# Nanobody variants against MraZ

The target is the transcriptional regulator MraZ from Bacteroidota.

Target sequence: MYQLLGEYPCKIDAKGRLRLPSGLIDQLPSDERDLFVINRGFEGCLNLYPKKVWDEKTVQINKLNEFDLNSRRFKRAFLNGASHLKKDGADRVNLPNGLLEFAGIKGEAVLAAVNDRVEIWSKEQWKSQMEIDPAEFAKLAQATLGNAGKEGSETAPPMT

Starting nanobody, numbered sequentially along the chain: EVQLVESGGGVVQPGGSLRLSCAASGFTLSDASTYWYRQAAGIERELIASIGTDGYTQYVDSVKGRFTISRDNSENTMYLQMNSLRAEDTGLYYCAAHILEDDDPDGYKEYWGQGTLVTVSS

Computed backbone of the complex, before any changes:
């Protein structure tokens, strides 16, 4: 439903407080700007959800088959260590120290909007994510070009 | 002082094209995350396109494929190329910048241009 955009370099103070960018907040409906949930991301970042988005995802997650081991492990991973955050009058939220340590965040972070949530990365890990090493680039090119050719051609272009 | 100045707005027919410019002074554009917003009459300002310090671009669905954000670092200017314009694209277009402040414990400041008007005649 939401389509949040933008990359926002930010600072986190010694008490773990992060001032949320007004450009991100203003993209949310006016009644959805104060309450958030933060949890561990799968790629070593943090995920910051507007509370309404979190509640919708929790409904979906609670429908997972409790007899399926992978579903139970995912549910536990998603919910474990999640923290409810309330934005204060200065647009700040307090990030739990354990989550900052998990993400390797020491003072500078990048908030990257991804559709209905915000990822919070350390500056160093964000830089690594935006770099494409040559092997990964070749693999990405093969996946995209190979898939495009399967529908109309059985002759893939030569790799270079 | 930090300033952003938009230009290139005007009146255009449906299906036409315009290129907006945002000239920056007082900072280096490639060091900031920068944005285009639009505001139709009676509606809140809408973020429509962004370009990060790494050059990564994002668009809302309503403009994706028709609008292109870009940056010329040698001229310290951001652009919005608008193609296949529609009546619903009519509005005041602003550029904005999010600048990290080394000396400020709150971490950033936001700067806005004055806006340039785009009218798509029906």
């Amino acid at each position: 439903m939401y389509q949040l955009l933008g990359e926002y370099p930010c600072k986190i103070d010694a008490k773990g407080r992060l001032r949320l960018p007004s450009g991100l907040i203003d993209q949310l409906p006016s009644d959805e700007r104060d309450l958030f949930v933060i949890n561990r991301g799968f790629e070593g970042c943090l995920n910051l959800y507007p509370k309404k988005v979190w509640d919708e995802k929790t409904v979906q997650i609670n429908k997972l088959n409790e007899f399926d081991l992978n579903s139970r492990r995912f549910k536990r991973a998603f919910l474990n260590g999640a923290s409810h955050l309330k934005k204060d009058g200065a647009d700040r939220v307090n990030l739990p120290n354990g989550l900052l340590e998990f993400a390797g965040i020491k003072g500078e972070a990048v908030l990257a909007a991804v559709n209905d949530r915000v990822e919070i990365w350390s500056k160093e890990q964000w830089k690594s994510q935006m770099e494409i090493d040559p092997a990964e680039f070749a693999k990405l090119a093969q996946a995209t070009l190979g898939n495009a050719g399967k529908e109309g051609s059985e002759t893939a272009p030569p790799m270079t | 002082e930090v300033q952003l100045v938009e230009s290139g707005g005007g009146v255009v027919q449906p299906g036409g094209s315009l290129r907006l410019s945002c000239a920056a002074s007082g900072f280096t554009l490639s060091d900031a995350s920068t944005y285009w917003y639009r505001q139709a009459a009676g509606i809140e300002r809408e973020l429509i396109a962004s370009i990060g310090t790494d050059g990564y671009t994002q668009y809302v669905d309503s403009v994706k494929g028709r609008f292109t954000i870009s940056r010329d670092n040698s001229e310290n200017t951001m652009y919005l190329q608008m193609n296949s314009l529609r009546a619903e694209d009519t509005g005041l277009y602003y550029c904005a910048a999010h600048i990290l402040e080394d000396d400020d414990p709150d971490g950033y400041k936001e700067y806005w241009g004055q806006g340039t008007l785009v009218t798509v005649s029906s």

All structures and binding outcomes here come from computation rather than measurement.

## CDR1 and CDR2 around target E7

Bottom line on D54->F: improved predicted binding. The CDR2 aspartate rests against target M130 but puts a negative charge near target E7. Phenylalanine keeps M130 and also reaches the helical target residues W126 and K127, while binder T53 gains a hydrogen bond to E7. Less repulsion and more buried nonpolar surface probably both help. This mutant becomes the parent.

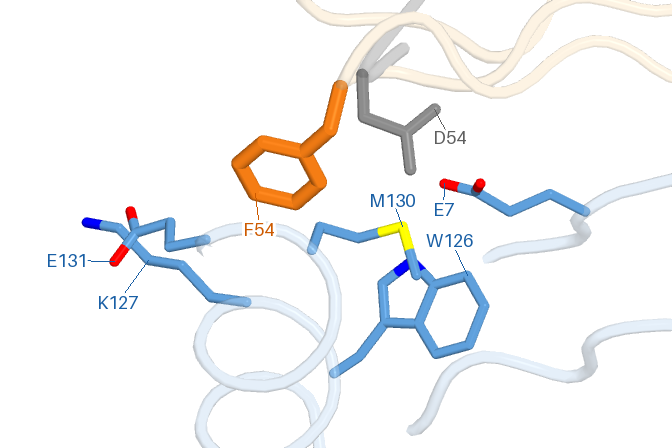
D54->F, with the old side chain gray, the new one orange, and target E7, W126, K127, M130 and E131 blue. Dashes in these pictures mark polar contacts in a single prediction; some don't hold up in repeat predictions, and the text doesn't count them.

With G52->M, the binder's predicted affinity falls. This CDR2 glycine only grazes target E7, whereas methionine presses against target G6 and E7. The added contact brings no benefit, perhaps because there is little room for a side chain here.

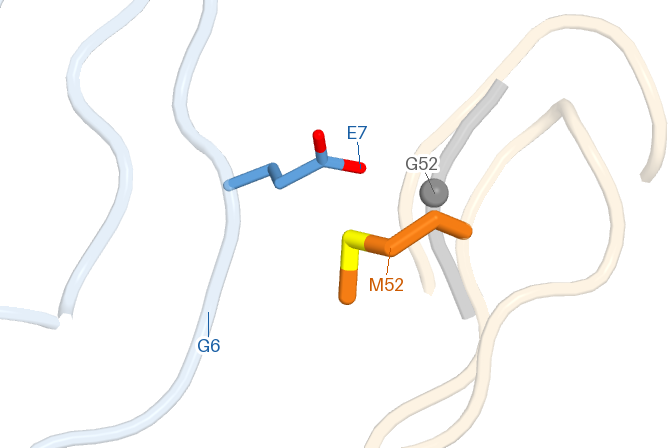
G52->M beside target G6 and E7.

Engineered into the parent, S33->N loosens modelled binding. The CDR1 serine hydrogen-bonds to the backbone of target E7. Asparagine lies against target E7 and P9 without making that bond, and binder T53 also loses its bond to E7. The short hydroxyl side chain seems better placed to meet this strand.

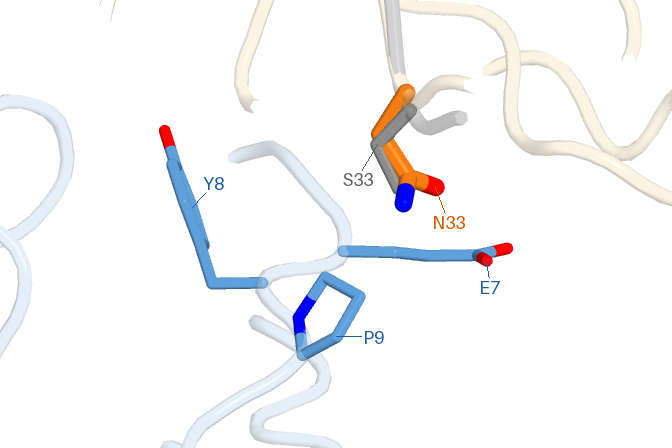
S33->N with target E7, Y8 and P9.

The G52->S mutant is expected to lose affinity. Serine makes fuller contact with target E7 than glycine does, but binder F54 loses target K127. A new salt bridge between binder E44 and target R33 does not make up the difference. Since small and large replacements both do worse, the loop may need glycine's compactness or backbone freedom.

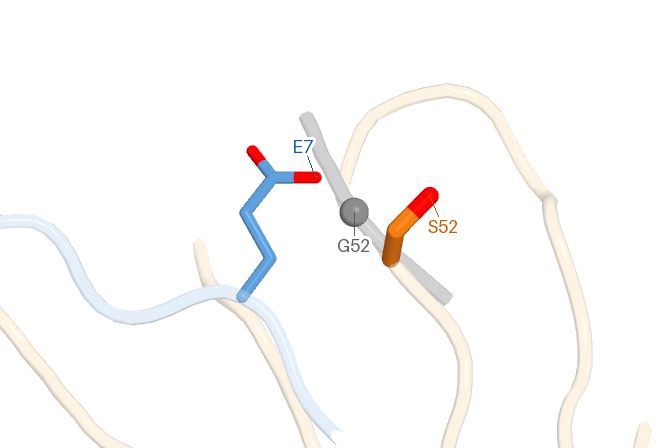
G52->S next to target E7.

For Y56->R, the bottom line is stronger computed binding. In the parent, this CDR2 tyrosine only brushes target M130. Arginine lies along target M130 and E7 and forms a salt bridge with the glutamate. The charge match plausibly outweighs the lost links from binder T53 to target E7 and from binder D106 to target R19. The parent now carries D54->F + Y56->R.

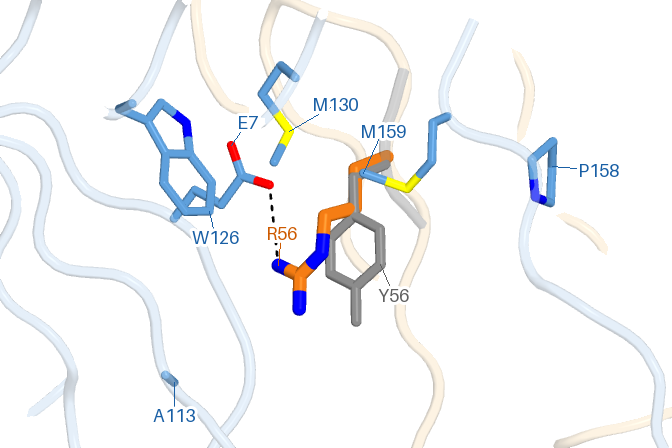
Y56->R among target residues including E7, A113, W126 and M130.

## CDR3 near target K11 and P21

When the binder is modified by K109->S, its predicted affinity holds steady. Neither side chain at this CDR3 position has a lasting contact with the target, which fits the neutral result. Neutral mutations are not carried forward, so the parent stays as it is.

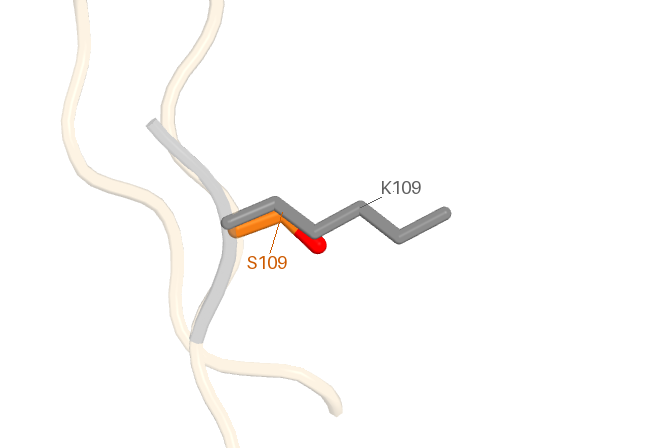
K109->S, with no target residue close enough to draw.

Introduced into the parent, D102->N preserves modelled binding. The aspartate hydrogen-bonds to target K11 through its own backbone, while asparagine makes only glancing contact with that lysine. Neither the bond nor the negative charge appears essential.

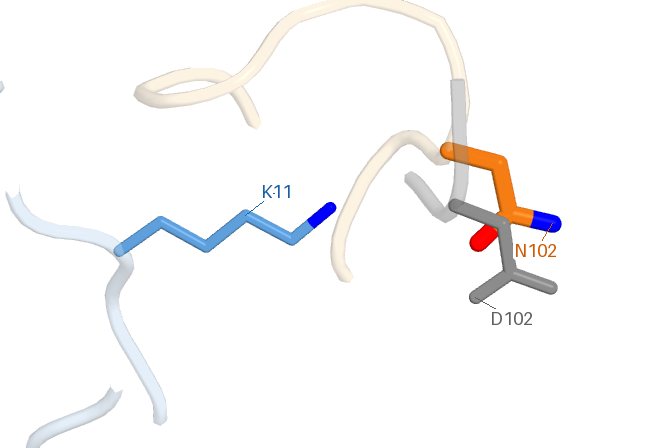
D102->N beside target K11.

The Y108->T mutant is predicted to lose a great deal of affinity. The CDR3 tyrosine sits against target R19 and P21 and hydrogen-bonds to the backbone of target L20 and S22. Threonine gives all this up and merely skims target P9 and C10, and the binder shifts on the target. The large ring likely helps anchor the complex.

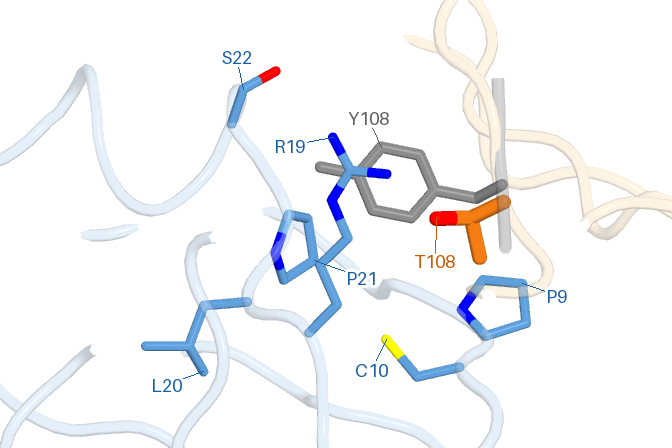
Y108->T with target P9, C10 and R19 through S22.

## Along the target from L5 to K11

Bottom line on Q58->F: much poorer predicted binding. The CDR2 glutamine leans on target L5 and hydrogen-bonds to the backbone of target G6 and A113. The mutant cannot be placed reliably on the target, so its contacts are unknown. A phenyl ring cannot replace the amide's hydrogen bonds, which may explain the loss.

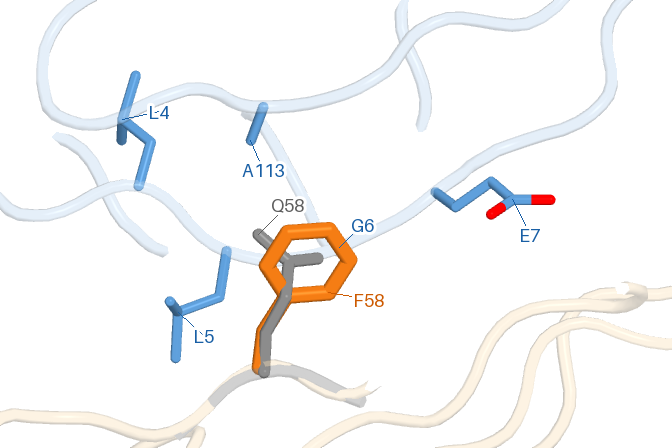
Q58->F with target L4 through E7 and A113.

With Y35->L + D102->Q, computed affinity stays about level. In CDR1, leucine gives up the tyrosine's bond to the backbone of target E7 and most of its contact with target Y8. In CDR3, glutamine keeps the backbone bond to target K11 and adds a hydrogen bond to target E108. Binder T53 also picks up a bond to E7. Gains may offset losses, but the pair does not separate their effects.

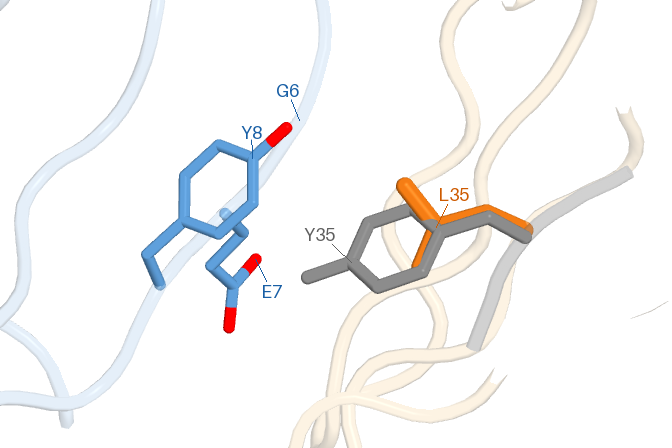
Y35->L beside target G6, E7 and Y8.

Built into the parent, H98->W + L100->F leaves predicted binding about the same. Tryptophan keeps target Y8 and P9, trades target P21 for G23, and lacks the histidine's bond to the P9 backbone. Phenylalanine keeps the leucine's contact with P9 but exchanges target C10 and K11 for E108, V110 and K123. This part of CDR3 seems to accommodate larger rings without net benefit.

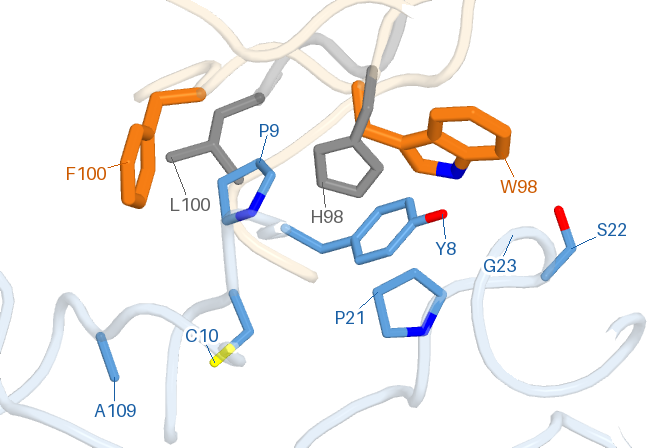
H98->W + L100->F among target residues including Y8, P9, C10, P21 and G23.

The T53->Y + G55->F mutant is expected to lose affinity sharply. In CDR2, tyrosine replaces the threonine's faint contact with target E7 with a bond from its own backbone. Position 55 goes from no stable contact to a light touch on target P158, and binder R56 loses target M130. These modest changes do not readily explain so large a drop.

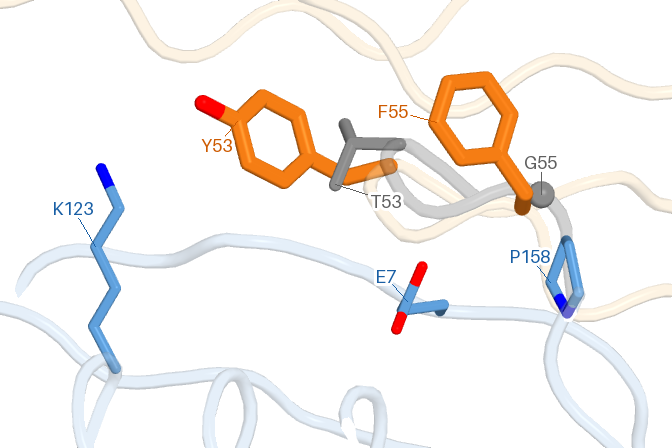
T53->Y + G55->F with target E7, K123 and P158.

For T53->K, the bottom line is essentially unchanged predicted binding. Lysine makes the same backbone bond to target E7 as tyrosine does. Threonine is therefore replaceable, which casts suspicion on G55->F in the previous mutant, although the bulky Y53 could also be responsible.

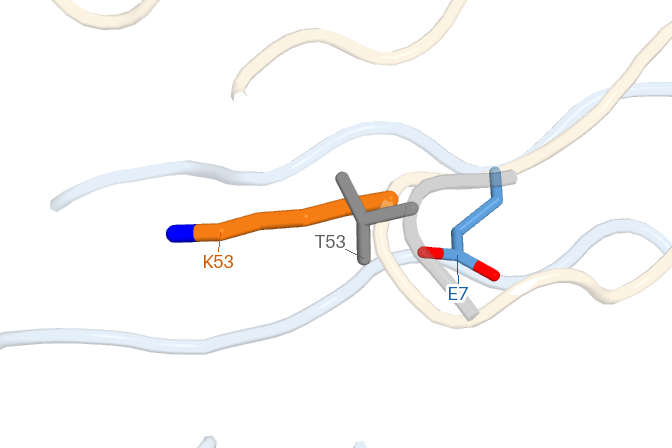
T53->K next to target E7.

When L100->D is introduced, modelled affinity falls steeply. The CDR3 leucine covers target P9, C10 and K11. Aspartate keeps only P9 of these and, despite a salt bridge to target K123, brings its charge close to target E108. Given that phenylalanine is tolerated alongside H98->W, this site probably prefers a nonpolar side chain.

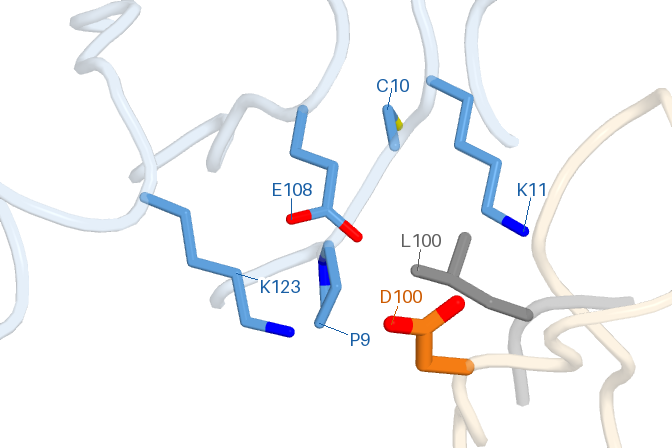
L100->D with target P9, C10, K11, E108 and K123.

Engineered into the parent, S33->A + H98->Q greatly loosens predicted binding. Alanine touches target P9 but lacks the hydroxyl that bonds to the backbone of target E7. Glutamine retains target P21 while losing the histidine's contacts with Y8 and P9, backbone bond included. Weaker attachment along this strand is a likely cause, though neither mutation is tested alone.

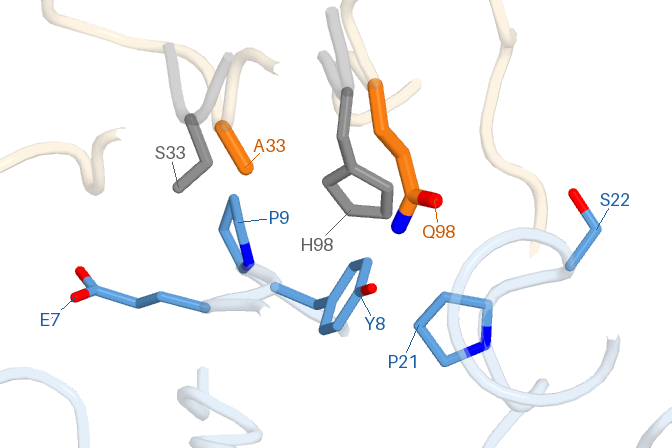
S33->A + H98->Q with target E7, Y8, P9, P21 and S22.

## Between target P9 and P21

The Y59->M + Y108->L mutant is predicted to bind far more weakly. In CDR2, position 59 only brushes target Q3 and L5 with either side chain. In CDR3, leucine meets target P9 and P21 but loses target R19 and the backbone bonds to L20 and S22. Binder H98 also lets go of P9. The result for Y108->T points toward position 108, without excluding a cost at 59.

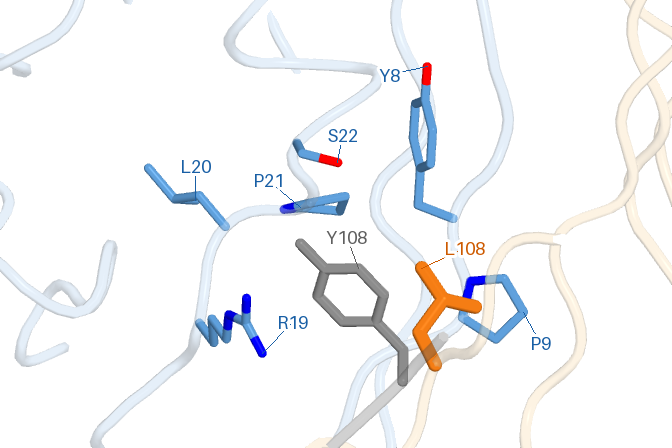
Y108->L with target Y8, P9 and R19 through S22.

Bottom line on Y108->F: computed binding is about the same. Phenylalanine loses the tyrosine's bonds to the backbone of target L20 and S22, yet keeps target R19 and P21 and adds C10. Set beside threonine and leucine, this suggests that the aromatic ring matters more than the hydroxyl.

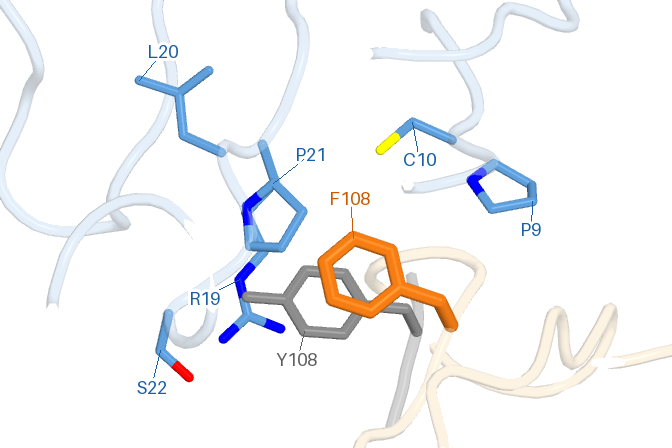
Y108->F with target P9, C10 and R19 through S22.

With A32->G + H98->Q, the binder's predicted affinity rises. The CDR1 alanine has no lasting target contact, and glycine just reaches target P9. Glutamine now reproduces the histidine's contacts with target Y8, P9 and P21, including the bond to the P9 backbone. Binder S33, Q58 and L100 gain contact with target P9, G6 and E108, respectively, although bonds to target Q3 and A113 are lost.

Glycine may let CDR1 settle closer to the strand, but the credit belongs to the pair. The contrast with S33->A + H98->Q suggests that the fit of Q98 depends on the accompanying CDR1 residues. This mutant becomes the parent.

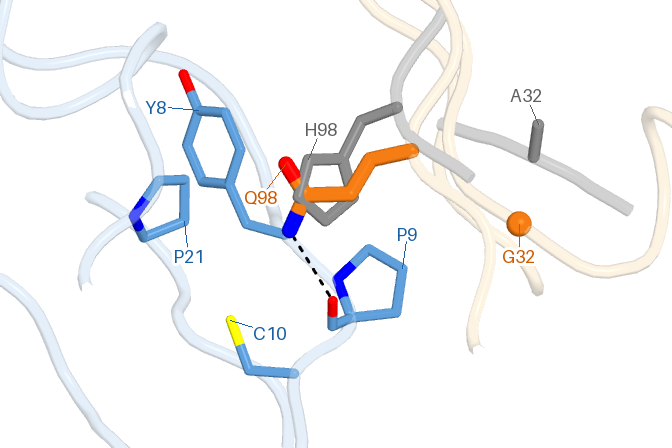
A32->G + H98->Q with target Y8, P9, C10 and P21.

## The whole interface

The best design of the series carries A32->G + D54->F + Y56->R + H98->Q. Its predicted binding is far better than that of the starting nanobody, and its interface is modelled with confidence.

Final sequence: EVQLVESGGGVVQPGGSLRLSCAASGFTLSDGSTYWYRQAAGIERELIASIGTFGRTQYVDSVKGRFTISRDNSENTMYLQMNSLRAEDTGLYYCAAQILEDDDPDGYKEYWGQGTLVTVSS

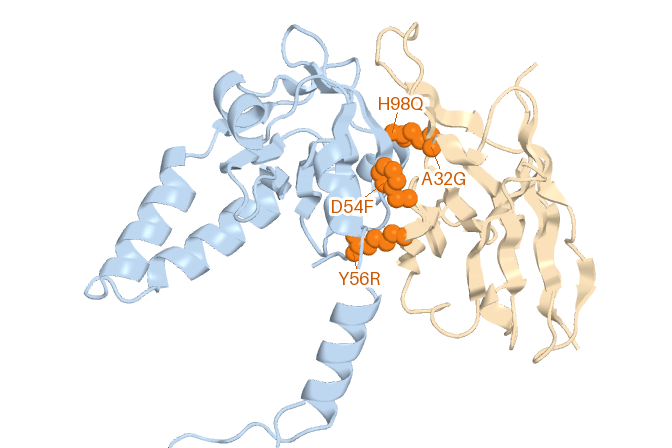
The final complex, with the target pale blue, the binder pale orange and the side chains that differ from the start as orange spheres.

The predictions favor a binder that hydrogen-bonds to the target backbone from G6 to P9. Binder S33, Y35, Q58 and Q98 do this, with the clearest support for a small hydroxyl side chain at 33 and an amide at 58. Glutamine at 98 is favored in the company of G32 and S33.

Around these bonds, the predictions favor an aromatic ring at binder position 54 against the target helix, a nonpolar side chain at 100 over target P9, and tyrosine or phenylalanine at 108 against target R19 and P21. Arginine is preferred to tyrosine at 56, although in the final model it lies against target W126 and M130 without the salt bridge to E7. Binder positions 53, 102 and 109 allow some variation.

The changes to avoid, by these predictions, are an acidic side chain at binder position 54 or 100, where target glutamates lie close, a side chain in place of G52, a phenyl ring at 58, bulky rings at 53 and 55 together, and loss of the ring at 108.